A tryptophan, the largest of the amino acids, sits on a helix of this target, a bacterial transposase, and the binder considered here is a helical miniprotein of 65 residues.

The target sequence is: MPRNSIQFQKGFSIPEFMQMYGTEMQCRERLFHLRWKNGYVCPDCGSKNYCELKSRPLYQCNKCHHQTSLTAGTLFSHSKLPLTTWFLAIYLITQDKNSISALELKRKLGISYNAAWRIKHKLMQ

The starting binder is: MDDEIFEAFKFFAELIKENFSKEERKEAFSKMIKIVEIFKEEDPGISEEIVKEIKKFLREEIKAQ

This is the structural model for those sequences.
């Protein structure tokens, strides 16, 4: 039975969503926990032994020393669209109907008005 | 594929499958593809290669439904 920790159910409000996924760190922590919901597994060697660095959410395999970072990935260091924008757009796909204006969507996603209008149109199809 | 954006789309696909009917899943995945295309147009820093991989993944999810 799936756990309801993300709760993209109908009626899940935009303020509630932003409280849970409104920062990059919240989004990364959620992805980390879903990636390893049964515990850490080193992607290089399969070992379950790891350590955390106190100063950063960085996980290092104790066997092969591969490091998995929760800091911004290379893609996001070149992109102006943060994870929170992607999460919000997908959240809006999961809602049955959405009365958010294209202008409000533009402000929340940090995109052009034309792009916001196109996304709003797709959500209402 | 190790990019954080691709990991996010793996998560989104699992969420869609857990919460939507078979017909709803296909429409949701199609909407995700359209959003990816719009976001790529808005952000030249997004890699074209990553976009191709995300769209390929989402299209395979549509076929698997």
């Amino acid at each position: 039975m799936p756990r309801n920790s993300i709760q993209f159910q109908k009626g899940f409000s935009i303020p509630e969503f932003m409280q849970m996924y409104g920062t990059e760190m919240q989004c990364r922590e959620r992805l980390f926990h879903l990636r390893w919901k049964n515990g850490y597994v080193c992607p290089d060697c399969g070992s379950k032994n790891y350590c955390e660095l106190k100063s950063r959410p960085l996980y290092q395999c104790n066997k092969c020393h591969h490091q998995t970072s929760l800091t911004a990935g290379t893609l996001f260091s070149h992109s102006k669209l943060p994870l929170t924008t992607w999460f919000l757009a997908i959240y809006l796909i999961t809602q049955d109907k959405n009365s958010i204006s294209a202008l409000e969507l533009k402000r929340k996603l940090g995109i052009s008005y034309n792009a916001a209008w196109r996304i709003k149109h797709k959500l209402m199809q | 594929m190790d990019d954080e954006i691709f990991e996010a789309f793996k998560f989104f696909a699992e969420l869609i499958k857990e919460n939507f009917s078979k017909e709803e899943r296909k429409e949701a995945f199609s909407k995700m593809i359209k959003i990816v295309e719009i976001f790529k147009e808005e952000d030249p820093g997004i890699s074209e290669e990553i976009v191709k991989e995300i769209k390929k993944f989402l299209r395979e999810e549509i076929k698997a439904q």

All the structures and binding effects described here are predicted by computation, and none comes from a laboratory experiment. Every mutation is in the binder, and each variant is made from the running best and compared with it.

Could you tell me whether Glu7 to Leu improves the affinity of this binder for the target?

Prediction: No, computed affinity drops. The mutation exchanges a negative charge on the binder's first helix for a hydrophobic side chain. Neither the start nor this variant can be placed reliably on the target, so contacts cannot explain the drop.

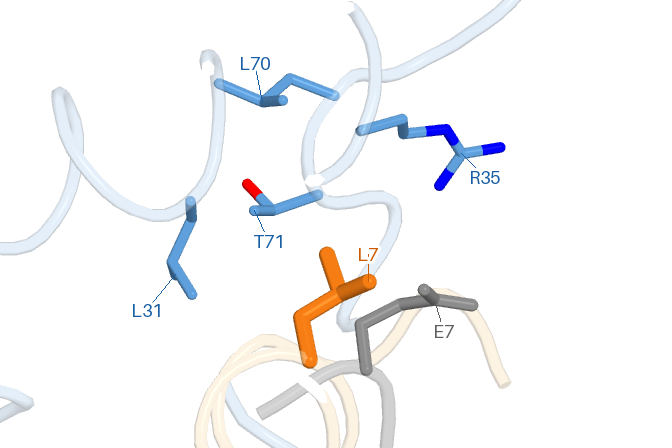
Glu7 to Leu, with the old side chain in gray, the new one in orange, and target Leu31, Arg35, Leu70 and Thr71 in blue. Here and below, any dashes link polar atoms that lie close in one sampled model; some don't hold up in repeat predictions, and the text doesn't count them.

Would the Glu18 to Met variant bind the target less well than the running best?

Prediction: Yes, it is expected to bind less well. Another acid on the first helix becomes nonpolar, again with no dependable structure to show why that matters.

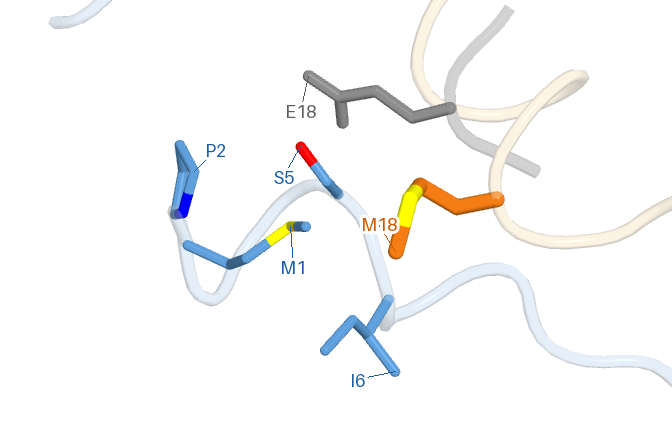
Glu18 to Met, with target Met1, Pro2, Ser5 and Ile6.

How would Asp43 to Phe change the interaction with the target?

Prediction: It would weaken the modelled interaction. A small acid in a binder loop becomes a bulky aromatic residue, but the docking remains too uncertain to interpret. The start is still the running best.

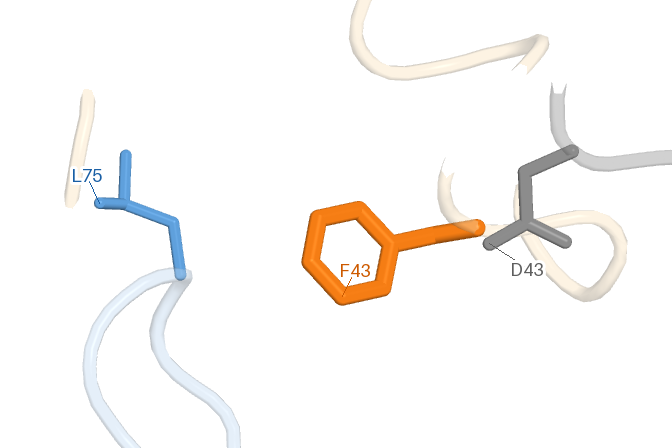
Asp43 to Phe, with target Leu75.

How would you describe the impact of Ile16 to Val together with Ile35 to Leu on binding?

Prediction: Positive, most likely. The binder now takes up a well-defined position. Its Leu35, on the second helix, nestles among target Ala89, Ile90, Ile93, Ile119 and Leu123, while its Val16, on the first, makes no consistent contact. Leucine branches farther from the backbone than isoleucine and may fit this hydrophobic patch better, although neither mutation is tested alone. Both are carried forward.

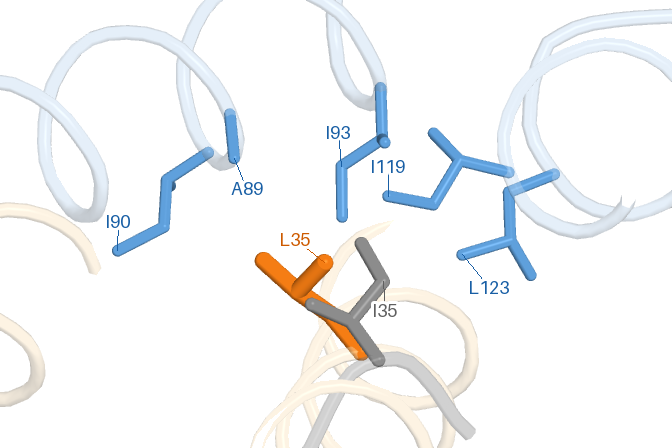
Ile35 to Leu, with target Ala89, Ile90, Ile93, Ile119 and Leu123.

Does the Glu4 to Gly variant represent an improvement in binding to the target?

Prediction: No, a computed regression. In the running best, Glu4 on the first helix hydrogen bonds to the backbone of target Thr71 and Ala72 and rests against target Thr71 and Leu83. Glycine has no side chain to do this and tends to loosen helices, which may be why the binder's placement becomes uncertain.

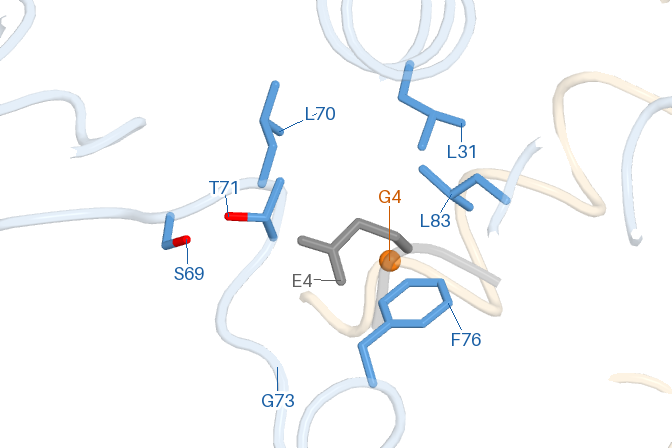
Glu4 to Gly, with target residues including Thr71 and Leu83.

How's binding affected by Glu4 to Tyr combined with Ser47 to Val?

Prediction: Very negatively, in the model. No reliable complex emerges. Tyrosine may be unable to reproduce the hydrogen bonds of binder Glu4. Binder Ser47 has no regular partner on the target, but valine could disturb its loop, so the blame cannot be divided.

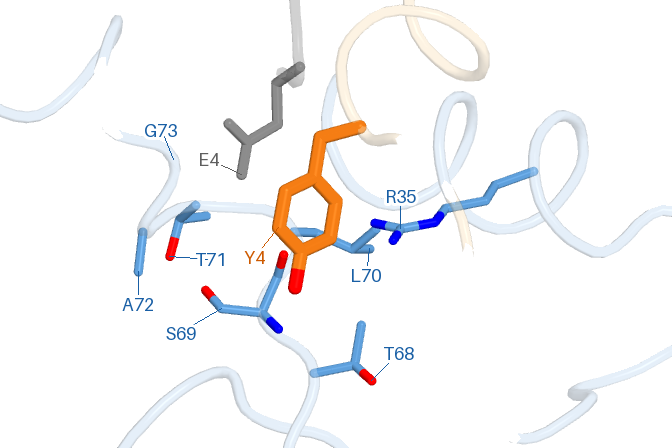
Glu4 to Tyr, with target residues including Arg35, Thr71 and Ala72.

Could you tell me whether Phe9 to Ile, paired with Ser47 to Val, improves affinity?

Prediction: No, computed affinity drops sharply. Phe9, on the binder's first helix, lies against target Trp86 and Ile90, and the variant has no clear docking position. Isoleucine probably covers a tryptophan less well than an aromatic ring does. However, Ser47 to Val is shared with the previous variant and could contribute to both losses.

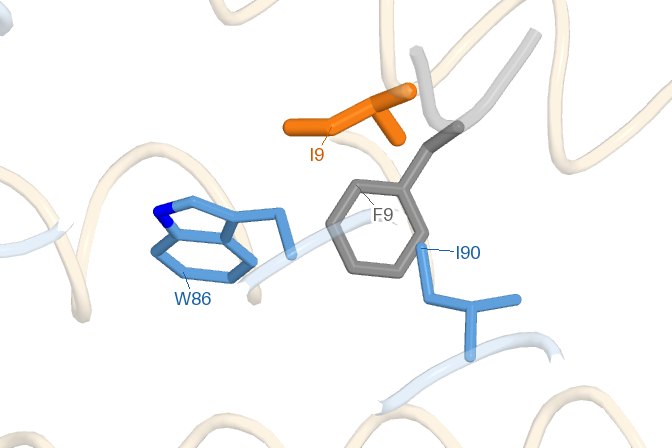
Phe9 to Ile, with target Trp86 and Ile90.

Would the Glu27 to Arg variant bind the target less well than the running best?

Prediction: No, it is expected to bind better. Glu27, on the binder's second helix, has no lasting contact, and arginine only grazes target Gln125. Elsewhere, binder Glu4 gains a salt bridge with target Arg28 and stops leaning on target Thr71. So light a touch at the mutated position explains little, though the charge reversal may suit the nearby target Asp96. Arg27 is carried forward.

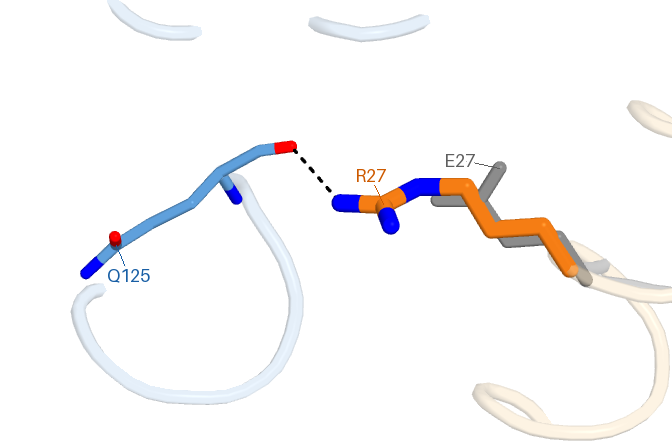
Glu27 to Arg, with target Gln125.

How would Glu41 to Ala change the interaction with the target?

Prediction: It would greatly weaken the modelled interaction. Glu41, on the binder's second helix, forms a salt bridge with target Arg118. Alanine has neither the charge nor the reach for it, and the complex becomes ill defined, suggesting that this pair helps hold the helix in position.

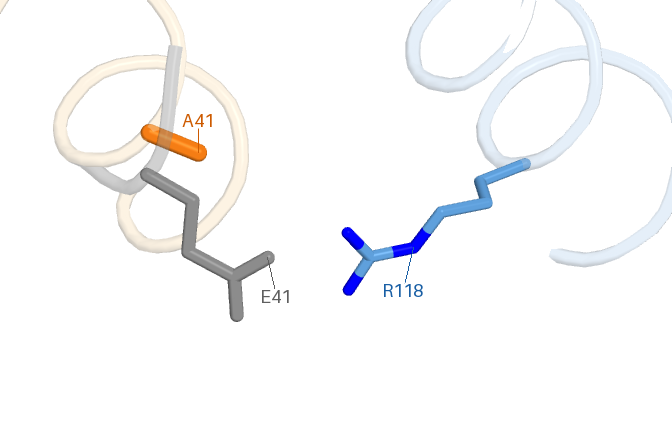
Glu41 to Ala, with target Arg118.

How would you describe the impact of Glu4 to Tyr plus Phe12 to Ile on binding?

Prediction: Strongly negative, most likely. Tyrosine removes the charge that pairs binder Glu4 with target Arg28. Isoleucine removes the ring of binder Phe12, also on the first helix, from a largely aromatic cluster of target Phe8, Phe17, Phe87, Ile90 and Tyr91. Either loss could account for the variant's uncertain placement.

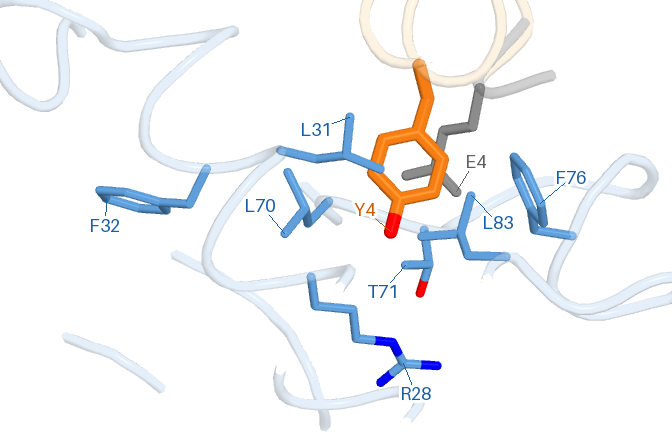
Glu4 to Tyr, with target residues including Arg28, Thr71 and Leu83.

Does the Glu18 to Gly variant represent an improvement in binding?

Prediction: No, a large computed regression. Binder Glu18 has no stable contact with the target, so contacts do not explain why the docking becomes unreliable. Glycine may destabilize the first helix, but helix-friendly methionine also fares worse here in the starting binder, so the charge itself may matter.

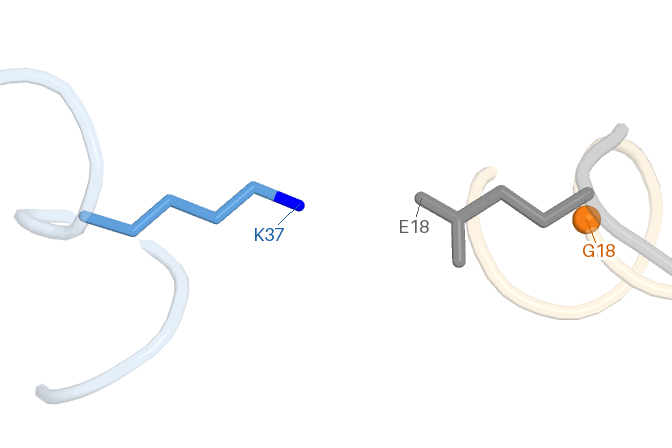
Glu18 to Gly, with target Lys37.

How's binding affected by Asn19 to Trp?

Prediction: Very negatively, in the model. Asn19, at the end of the binder's first helix, hydrogen bonds to the backbone of target Phe8. Tryptophan is probably too bulky to stand in for that compact amide, and the variant finds no convincing position on the target.

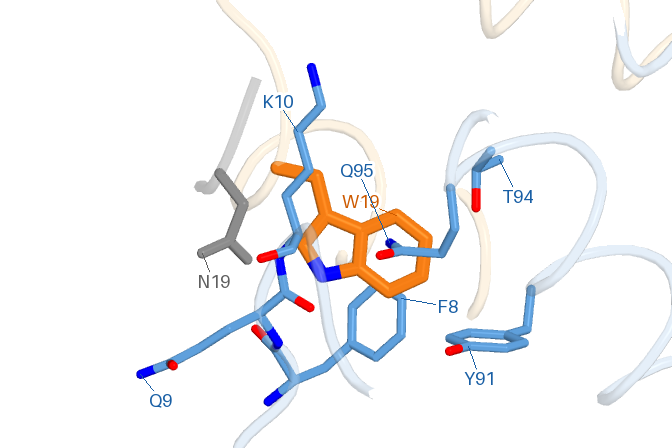
Asn19 to Trp, with target residues including Phe8, Tyr91 and Thr94.

Could you tell me whether Asp2 to Phe along with Lys31 to Trp improves affinity?

Prediction: No, computed affinity falls steeply. Asp2, in the binder's opening loop, has no consistent contact at this stage. Lys31, on its second helix, lies along target Ile93 and Leu123 and hydrogen bonds to the backbone of both. Losing those bonds is a plausible cause of the poorly defined complex, but the two mutations are not separated.

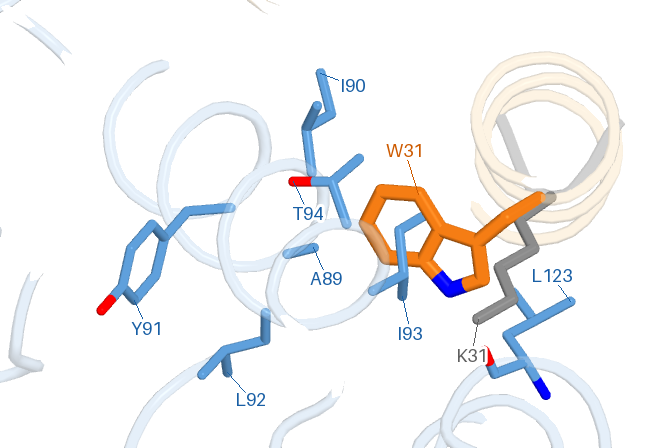
Lys31 to Trp, with target residues including Ile93, Thr94 and Leu123.

Would the Lys31 to Arg variant bind the target less well than the running best?

Prediction: Yes, it is expected to bind far less well. Arginine keeps the packing and backbone hydrogen bonds with target Ile93 and Leu123, and binder Met32 even gains contact with target Ile93 and Thr94. The contacts therefore leave the loss unexplained. Perhaps lysine's small ammonium group fits here better than arginine's broad, flat tip.

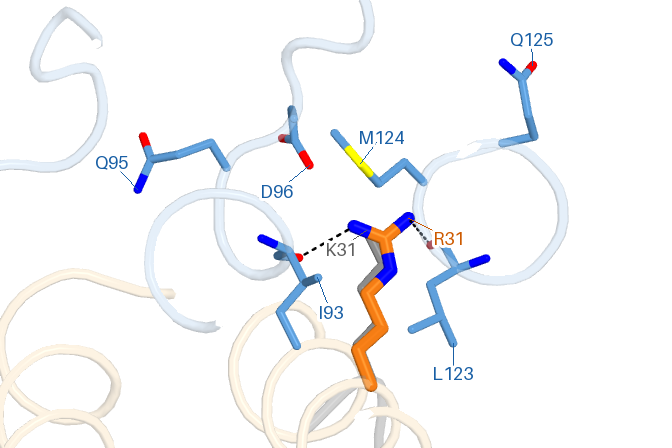
Lys31 to Arg, with target residues including Ile93, Asp96 and Leu123.

How would Ile50 to Leu change the interaction with the target?

Prediction: It would strengthen the modelled interaction. Ile50, on the binder's third helix, does not reliably reach the target, whereas leucine settles against target Phe76. Binder Asp2 also gains a salt bridge with target Arg35. The two side chains are the same size, so shape probably lets leucine meet the ring. Leu50 is carried forward.

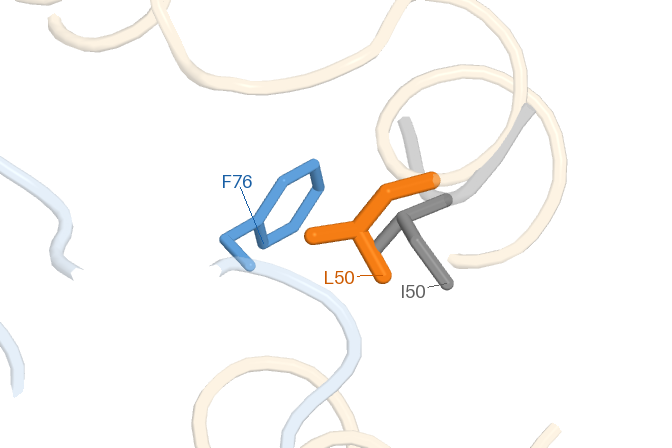
Ile50 to Leu, with target Phe76.

How would you describe the impact of Glu7 to Leu on binding, now that the running best has changed?

Prediction: Negligible, most likely. Leucine keeps the glutamate's contact with target Leu31 and adds target Arg35, while binder Val16 reaches target Phe8. In exchange, binder Asp2 loses its salt bridge, and binder Phe11 loses touch with target Leu31 and Leu34. Gains and losses appear to cancel, and the mutation is not kept. It fares worse in the starting binder, so its effect seems to depend on the surrounding sequence.

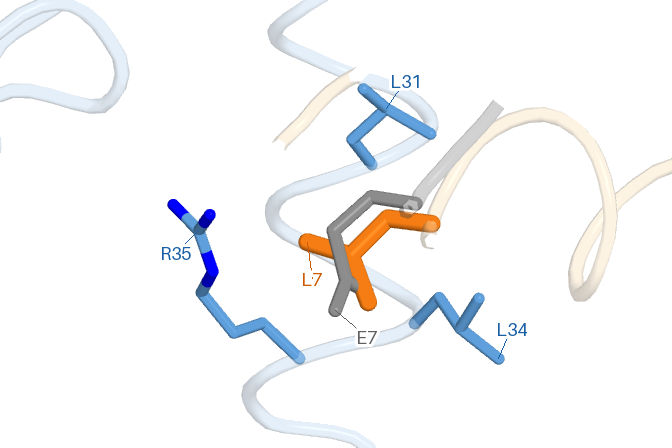
Glu7 to Leu, with target Leu31, Leu34 and Arg35.

Does the Asp43 to Ser variant represent an improvement in binding?

Prediction: No, a large computed regression. From its binder loop, Asp43 hydrogen bonds to target Ser79 and to the backbone of target Lys80 and Leu81, lying against both. Serine is shorter and uncharged, and the binder's position becomes doubtful. A carboxylate seems suited to this target loop, which would also fit the earlier loss with phenylalanine.

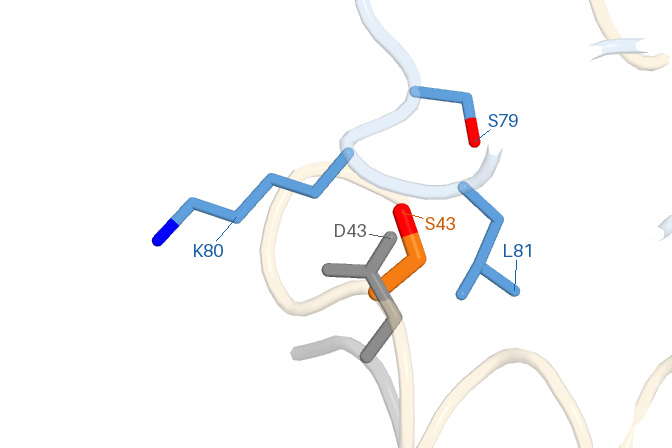
Asp43 to Ser, with target Ser79, Lys80 and Leu81.

How's binding affected by Ile38 to Thr?

Prediction: Very negatively, in the model. Ile38, on the binder's second helix, presses against target Ala115, Arg118 and Ile119. Threonine branches similarly but is smaller and carries a hydroxyl, so it probably covers this mostly nonpolar surface poorly. The variant has no trustworthy docked structure.

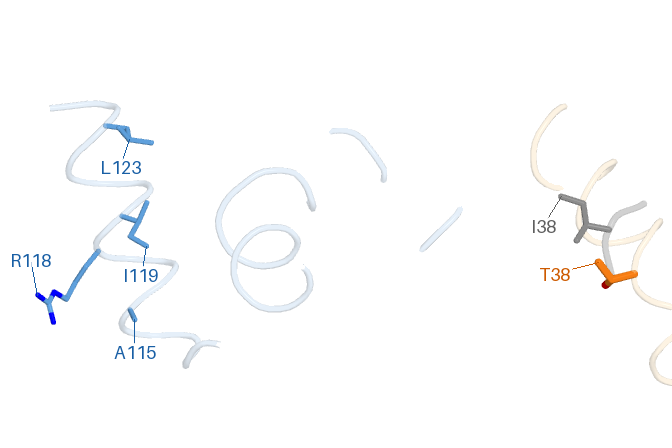
Ile38 to Thr, with target Ala115, Arg118, Ile119 and Leu123.

Could you tell me whether Phe11 to Gln improves the affinity of this binder?

Prediction: No, computed affinity drops a long way. Phe11, on the binder's first helix, sits among target Tyr21, Arg30, Leu31, Leu34 and Phe87. A flexible polar amide is presumably a poor substitute for a ring in these surroundings, and the binder can no longer be placed with confidence.

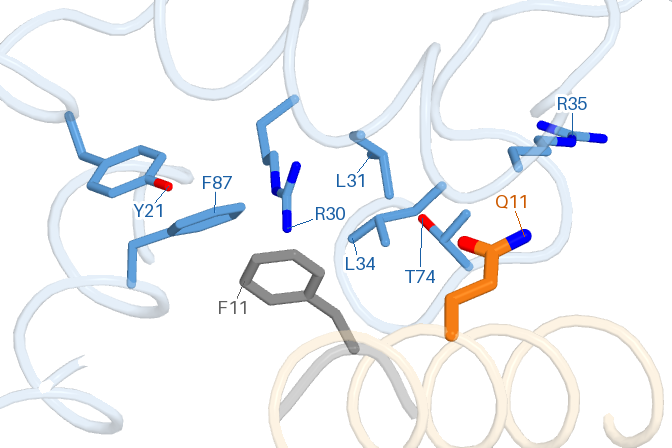
Phe11 to Gln, with target residues including Tyr21, Leu31, Leu34 and Phe87.

The best design overall carries Ile16 to Val, Glu27 to Arg, Ile35 to Leu and Ile50 to Leu. It is predicted to bind far better than the start, through a well-defined interface.

Its sequence is: MDDEIFEAFKFFAELVKENFSKEERKRAFSKMIKLVEIFKEEDPGISEELVKEIKKFLREEIKAQ

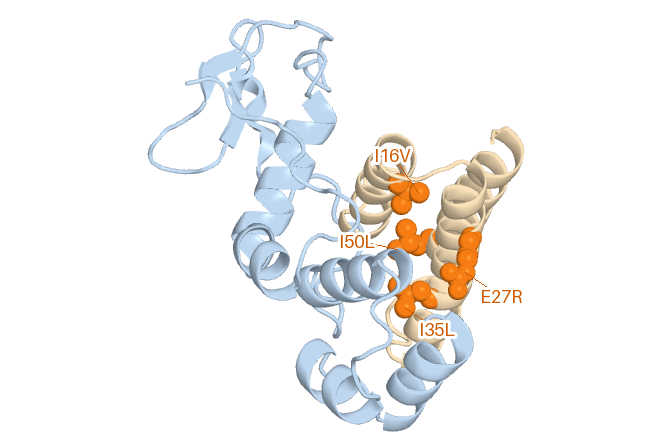
The whole final complex, with the target in pale blue, the binder in pale orange and the side chains that differ from the start as orange spheres.

What does this target want from a binder?

The predictions favor a broad hydrophobic core centred near target Trp86, Phe87 and Ile90. The binder's first helix supplies aromatic rings at Phe9, Phe11 and Phe12, though only Phe11 is tested alone. Its second helix adds Leu35, Ile38 and the untested Phe39 around target Ile119, and its third offers Leu50 to target Phe76.

Around that core, they favor polar side chains of particular length and charge. Binder Asn19, Lys31 and Asp43 hydrogen bond to the target's backbone. The binder's acids Asp2, Glu4 and Glu41 pair with target Arg35, Arg28 and Arg118 respectively, and in the final model its Arg27 and Lys31 both pair with target Asp96.

They argue against making the core polar, trimming the acids that meet the target, putting bulky aromatic residues in place of its polar partners, and introducing glycine into the first helix. Even conservative swaps deserve checking: Ile50 to Leu improves predicted binding, while Lys31 to Arg greatly weakens it.